Biochemist: The target is a DUF3846 domain-containing protein from Eubacteriales: MRVLIIEPRKCPHVAEIDGSLKSMQEIVGGHIEAICPFADKVAIVCDEESKLKSDTEWNRLIPECNDVIKGTFFICGVDGAEFTDLSPELAEKYRNYFRYPPIRIDENGSIHVID

The starting nanobody, numbered sequentially along its chain, is: QVQLVESGGGSVQAGGSLRLSCAASGKTFSIRTYGWFRQAPGKEREGVAALITRGGSTYYADSVKGRFTVSLDNAKNTVYLQMNSLKPEDTALYYCAATTARLLEFAIIQLYEYWGQGTQVTVSA

This is the structural model for those sequences.
Amino acid sequence: MRVLIIEPRKCPHVAEIDGSLKSMQEIVGGHIEAICPFADKVAIVCDEESKLKSDTEWNRLIPECNDVIKGTFFICGVDGAEFTDLSPELAEKYRNYFRYPPIRIDENGSIHVID
Amino acid sequence: QVQLVESGGGSVQAGGSLRLSCAASGKTFSIRTYGWFRQAPGKEREGVAALITRGGSTYYADSVKGRFTVSLDNAKNTVYLQMNSLKPEDTALYYCAATTARLLEFAIIQLYEYWGQGTQVTVSA
């Protein structure tokens, strides 16, 4: 399954993953949360409990749902009740949308949007 | 570690109603989403409805929206599917499923970890 992986402080990259729950959990580092904040038929897959973990970095801001994602997440396609390949066109769109550098959270909890 | 047992299936005429029950047991505190799926003969299993355990958000397939209602009784750890205005096209084996994943606005089959045995629903014209 073709996905776009977004890691803290890195440019997004396209990867092939096996669509298993275990593989997805290993990528995000925890239990799965899947959200659809965009109009496109795509899902963000992230760690449900990342904000409870002190050793996980802040990653990207998602203004569409007023959220900030902590730790690695990925984007895949959605077709009805299934995750699907992310199309090359949507992979390029979201590579640009989530380009590096992302956000930074300072010691006071202030959010800094970089570039 | 989580067991799901469906009940309430049966035969009904078109326009009738049925209520399916799914009793969950075991480590149910970790469950974030319950889902109902169905499989008609010769067809792929499809998502019917889903419910997030916190907040009570629900999802419905377009083919059942307005006719089916999913709900959860936390005290009994039991998920219900109320099926009204049944059609012959609703004839299928219905499955309850559960996952630790939080699935907002979808029933993504690949993320469901625990499955019941299924209960048959037959709708005659």
């Amino acid at each position: 399954m073709r996905v776009l992986i977004i890691e803290p402080r890195k440019c997004p990259h396209v990867a092939e993953i096996d669509g298993s729950l275990k593989s997805m959990q290993e990528i995000v580092g925890g239990h799965i949360e899947a959200i659809c904040p965009f109009a496109d038929k795509v899902a963000i897959v992230c760690d449900e409990e990342s904000k409870l973990k002190s050793d996980t970095e802040w990653n990207r801001l998602i203004p569409e749902c007023n959220d900030v994602i902590k730790g690695t997440f990925f984007i895949c396609g959605v077709d009805g009740a299934e995750f699907t390949d992310l199309s090359p066109e949507l992979a390029e769109k979201y590579r640009n949308y989530f380009r590096y550098p992302p956000i930074r959270i300072d010691e006071n909890g202030s959010i800094h949007v970089i570039d | 570690q989580v067991q799901l047992v469906e009940s309430g299936g049966g035969s009904v005429q078109a326009g009738g109603s049925l209520r399916l029950s799914c009793a969950a047991s075991g480590k149910t505190f970790s469950i974030r989403t319950y889902g109902w799926f169905r499989q008609a003969p010769g067809k792929e299993r499809e998502g019917v409805a889903a419910l997030i355990t916190r907040g009570g958000s629900t999802y419905y397939a377009d083919s059942v929206k307005g006719r089916f209602t999913v709900s959860l009784d936390n005290a009994k750890n039991t998920v219900y599917l109320q099926m009204n205005s049944l059609k012959p096209e609703d004839t299928a084996l219905y499955y309850c499923a559960a996952t630790t994943a939080r699935l907002l606005e979808f029933a993504i089959i690949q993320l469901y970890e625990y499955w019941g045995q299924g209960t048959q629903v037959t709708v005659s014209a």

Structural biologist: Every structure and binding outcome here is a computer prediction rather than a measurement.

Biochemist: The first round is R102Y, in the binder's CDR3. What does the arginine do?

Structural biologist: It forms backbone hydrogen bonds with target I32 and A34, makes a salt bridge to E33 and rests against E48. With tyrosine, computed binding goes down sharply, and no reliable pose emerges. A bulky ring may fit poorly between those glutamates.

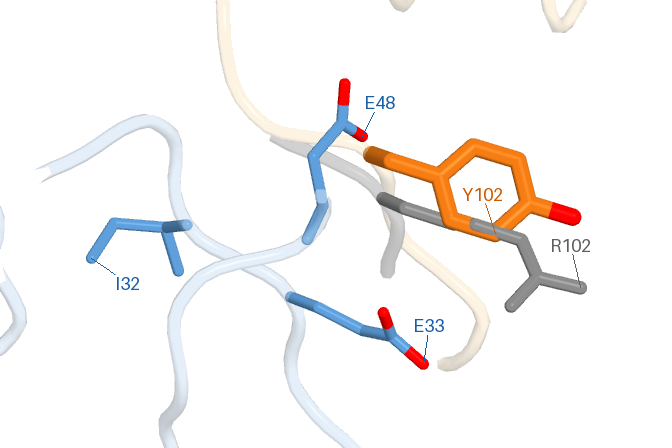
R102Y near target I32, E33 and E48, with the old side chain gray, the new one orange and target residues blue. In every panel, a dashed line is a polar contact in that particular model; the text follows the consensus of the predictions, so the two can differ.

Biochemist: Back on the starting design, what about F106Y?

Structural biologist: F106 lies against target A34, I35 and C36. The mutant is a poorer predicted binder, and its placement is uncertain. This nonpolar patch probably disfavors the added hydroxyl.

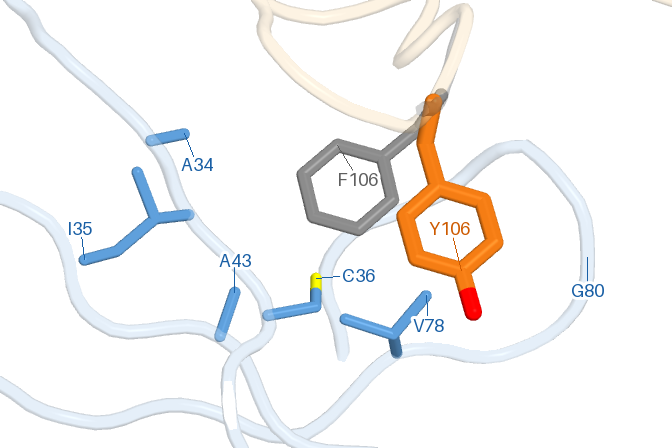
F106Y with target A34, I35, C36, A43 and V78.

Biochemist: And A107I, next door?

Structural biologist: A107 only grazes target A81. Predicted affinity rises, making this the current lead. Isoleucine hardly reaches A81 either, so the contacts don't explain the gain.

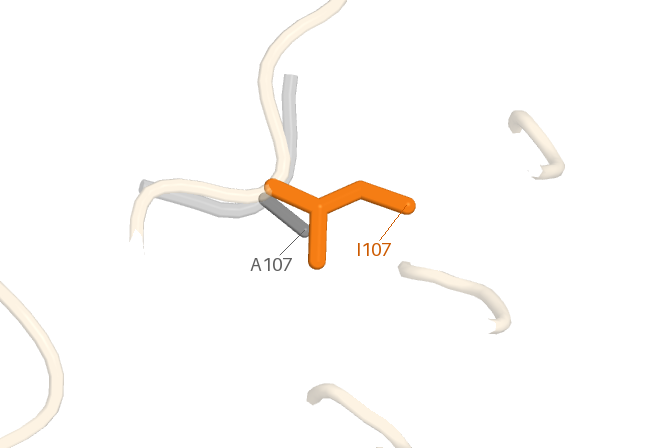
A107I, with no target residue near enough to draw.

Biochemist: What happens with L104Y and F106L together?

Structural biologist: L104 contacts target E33 and I35 and bonds to A34 backbone to backbone; F106 covers target A34, I35, C36, A43 and V78. The pair ranks better and is carried forward. Y104 keeps the same contacts, L106 retains A34, C36 and V78, and binder R102 picks up a salt bridge to target E48. Leucine seems to suit the nonpolar patch, but neither mutation can take sole credit.

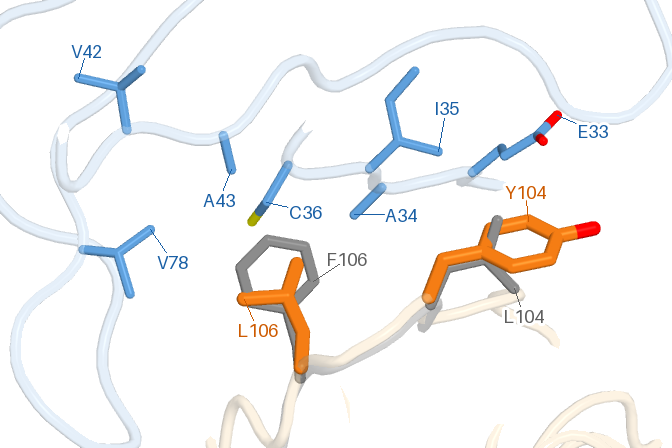
L104Y and F106L with target E33, A34, I35, C36 and V78.

Biochemist: How about R102L, Y104N and Q110P?

Structural biologist: R102 and Y104 pair with the target strand at I32 and A34, while Q110 touches target E82 and hydrogen-bonds to the F83 backbone. Predicted affinity falls steeply, leaving no trustworthy pose. Proline could distort the loop, asparagine offers less packing surface and leucine cannot complement an acid, so any might contribute.

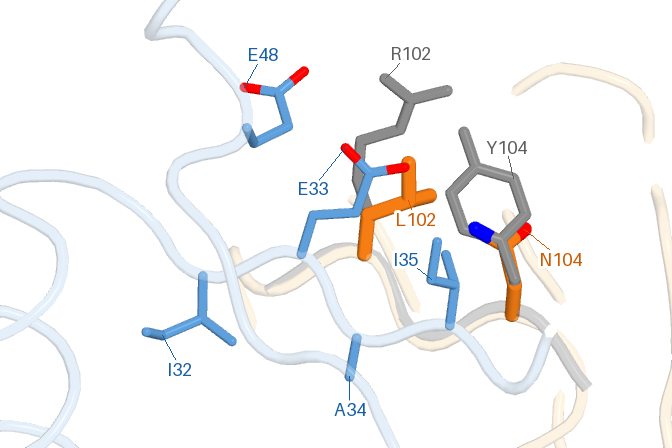
R102L and Y104N with target I32, E33, A34, I35 and E48.

Biochemist: Next come A101G and I108M.

Structural biologist: A101 sits against target I32, and I108 against A81, E82 and F83. The combination is predicted to be strongly deleterious. No dependable complex is modelled, though both replacements are more flexible and might loosen the loop.

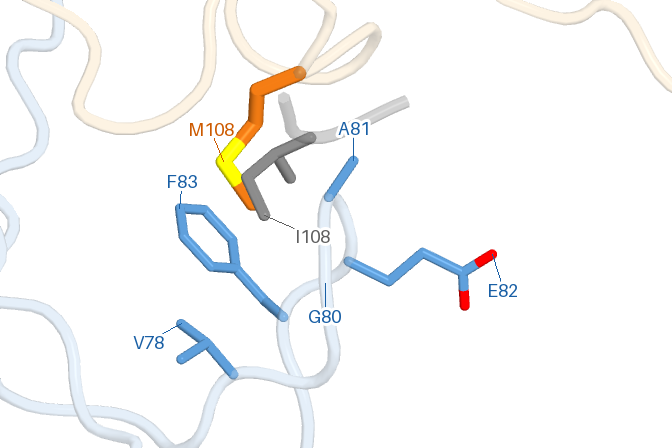
I108M with target A81, E82 and F83.

Biochemist: What about A101N with L103M?

Structural biologist: A101 contacts target I32, and L103 just brushes A34. Computed binding goes up, and this becomes the current lead. N101 still touches I32 and adds hydrogen bonds to its backbone and to target Q25, while binder L111 gains contact with I32. M103 remains peripheral. The new bonds are a plausible cause, though asparagine is never tried alone.

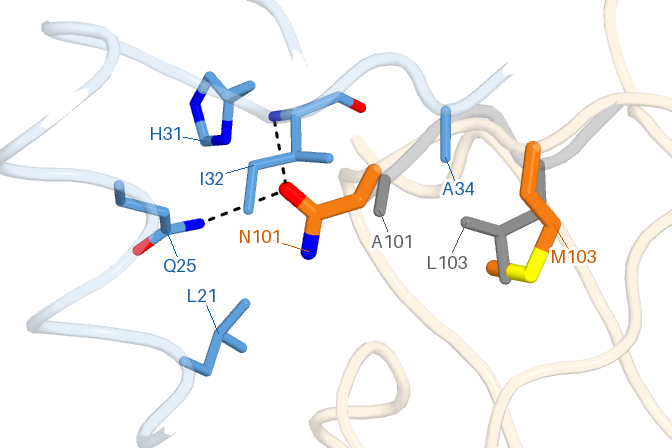
A101N and L103M with target Q25, H31, I32 and A34.

Biochemist: And R54Y, N101D and L111F?

Structural biologist: R54, in CDR2, has no consistent target contact. N101 makes those hydrogen bonds, and L111 nestles against target I32 and F83. This design ranks far worse and cannot be placed reliably. Aspartate cannot donate a side-chain hydrogen bond as asparagine does, and phenylalanine may crowd its site.

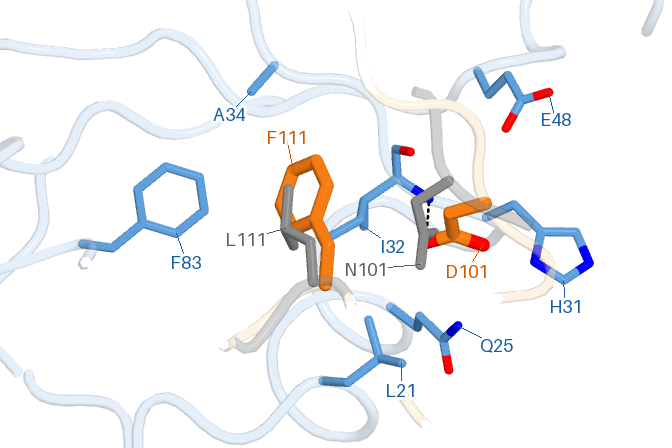
N101D and L111F with target L21, Q25, I32 and F83.

Biochemist: What do N101V, R102Y and L111Y do?

Structural biologist: All three original residues contact target I32, and R102 also forms salt bridges with E33 and E48. The result is a much poorer predicted binder, without a credible pose. R102Y is already unfavorable alone in the starting design; losing the amide at 101 or enlarging 111 could add to that.

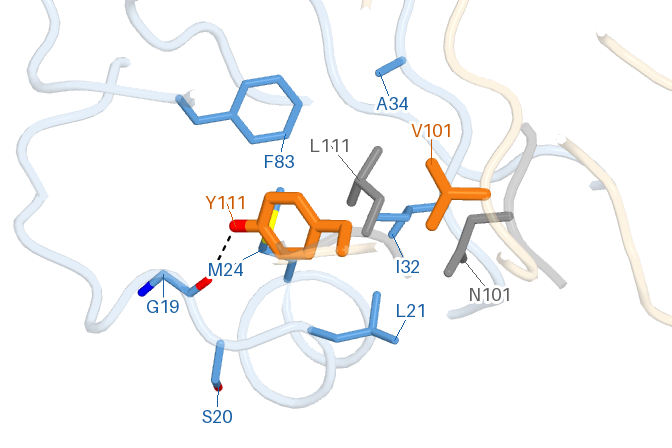
N101V and L111Y with target L21, M24, I32 and F83.

Biochemist: And Y104R with L111F?

Structural biologist: Y104 lies over target E33 and I35, and L111 against I32 and F83. Computed binding drops a long way, and the new contacts are unresolved. Every design with an aromatic residue at 111 fares badly, suggesting limited room, but each carries other mutations. Here arginine may also replace the tyrosine's packing poorly.

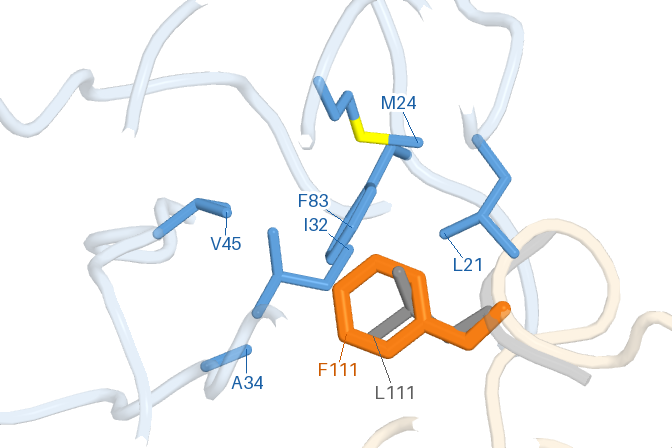
L111F with target L21, M24, I32 and F83.

Biochemist: This round pairs M103W with I109M.

Structural biologist: M103 scarcely meets target A34, and I109 shares a backbone hydrogen bond with target A81. Predicted affinity falls sharply, with no settled pose. Those contacts offer little explanation, although a change in loop shape is possible.

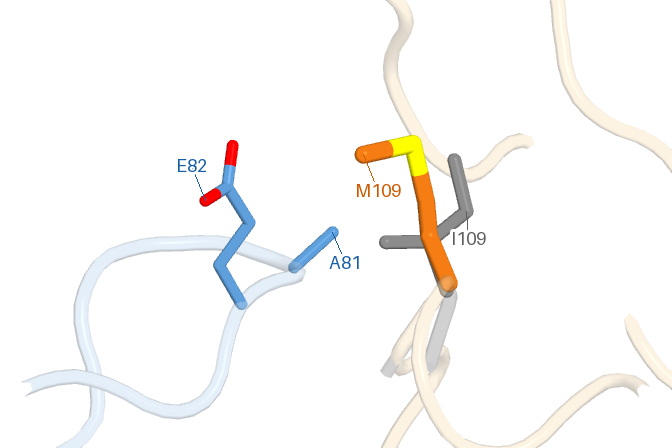
I109M with target A81 and E82.

Biochemist: What about R102S by itself?

Structural biologist: R102 has its backbone bonds to target I32 and A34 and its salt bridges to E33 and E48. Serine is predicted to be beneficial and joins the current lead. It keeps both backbone bonds and hydrogen-bonds to E48. The salt bridges therefore look dispensable, and tyrosine's trouble more likely reflects its shape than the lost charge.

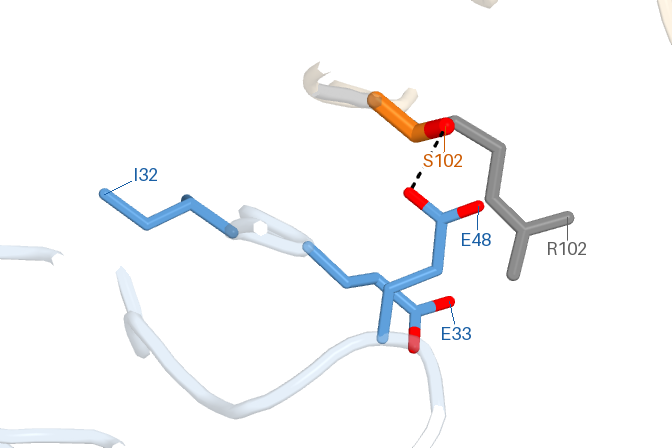
R102S with target I32, E33 and E48.

Biochemist: Over in the binder's CDR1, what does R32L do?

Structural biologist: Binder R32 forms a salt bridge with target E48. The mutation is predicted to be neutral, so it isn't kept. Leucine rests against E48 while binder R54 takes up a salt bridge to it, which may compensate.

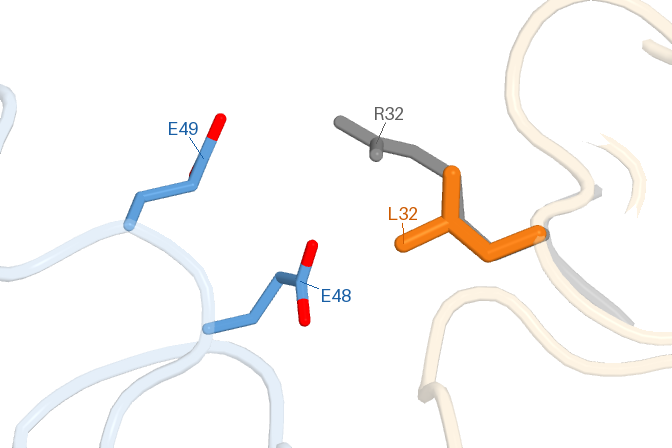
R32L with target E48 and E49.

Biochemist: And R32L together with I52L and S57G?

Structural biologist: R32 pairs with target E48, whereas I52 and S57, in CDR2, make no lasting target contact. Computed binding is about unchanged, and the current lead stands. L32 again touches E48, and the other two remain uninvolved, which probably explains their lack of effect.

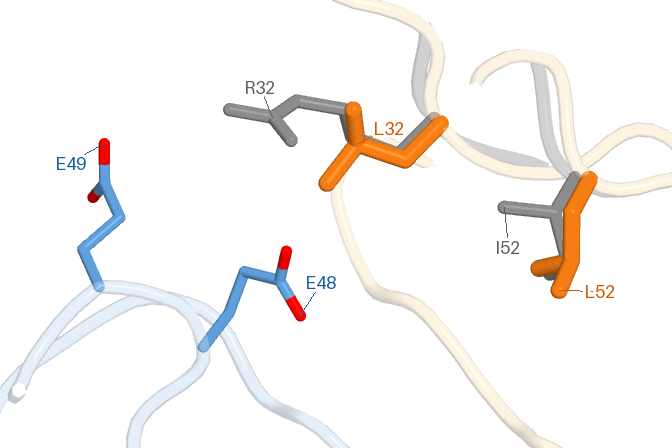
R32L and I52L with target E48 and E49.

Biochemist: How about R32K with E113T?

Structural biologist: R32 has that salt bridge, and E113, in CDR3, leans on target L21. The design ranks far worse. Yet K32 forms salt bridges with target E48 and E49, and T113 still touches L21, so the contacts don't account for the loss. Extra salt bridges need not mean higher predicted affinity.

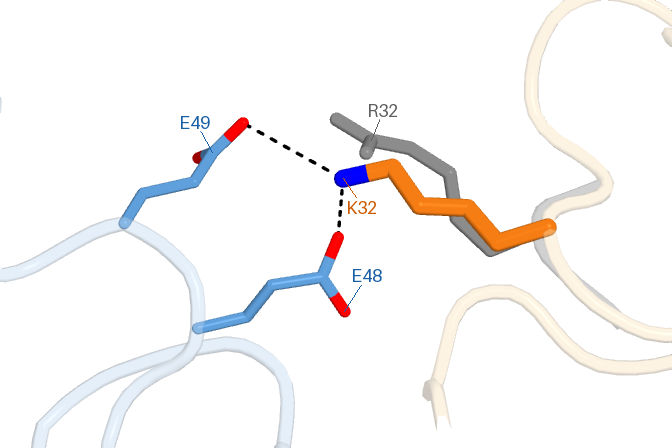
R32K with target E48 and E49.

Biochemist: What about R32L, E105G and Y112F?

Structural biologist: R32 pairs with target E48, while E105 and Y112, in CDR3, have no stable target partner. Predicted affinity rises, and all three mutations are kept. L32 and binder R54 engage E48 as they do with R32L alone, binder L106 loses target V78, and G105 and F112 make no regular contact. Since R32L alone is neutral, the CDR3 changes probably matter, perhaps through loop shape or reduced negative charge facing an acidic target.

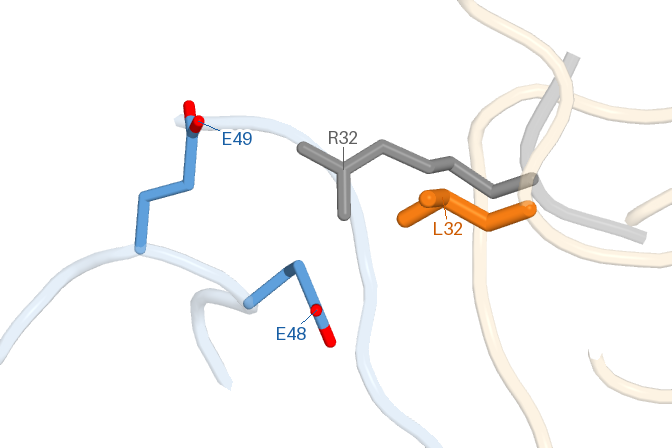
R32L beside target E48 and E49.

Biochemist: Which design comes out best overall?

Structural biologist: That one, a far better predicted binder than the start. It carries R32L, A101N, R102S, L103M, L104Y, E105G, F106L, A107I and Y112F: QVQLVESGGGSVQAGGSLRLSCAASGKTFSILTYGWFRQAPGKEREGVAALITRGGSTYYADSVKGRFTVSLDNAKNTVYLQMNSLKPEDTALYYCAATTNSMYGLIIIQLFEYWGQGTQVTVSA

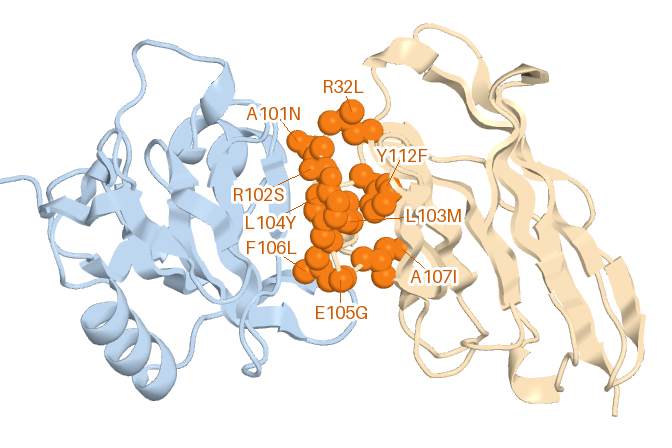
The final complex, with the target pale blue, the binder pale orange and side chains that differ from the start as orange spheres.

Biochemist: So what does this target want from a binder?

Structural biologist: The predictions favor a CDR3 whose backbone pairs with target I32 and A34 through positions 102 and 104, and with A81 through 109. Around that, they favor asparagine at 101 for target Q25 and I32, a small polar serine at 102, and tyrosine at 104 over E33 and I35. Aliphatic side chains do much of the remaining packing: L106 on target A34 and C36, I108 along A81 to F83, and L111 on I32 and F83. Binder Q110 bonds to the target's F83 backbone, T100 bonds to H31, E113 touches L21, and an arginine at 32 or 54 pairs with target E48.

They argue against tyrosine at binder positions 102 or 106. Aromatics at 111, proline at 110, asparagine or arginine at 104, methionine at 108 or 109, and glycine, aspartate or valine at 101 also look risky, as does R32K with E113T, though that evidence comes only from combined mutations.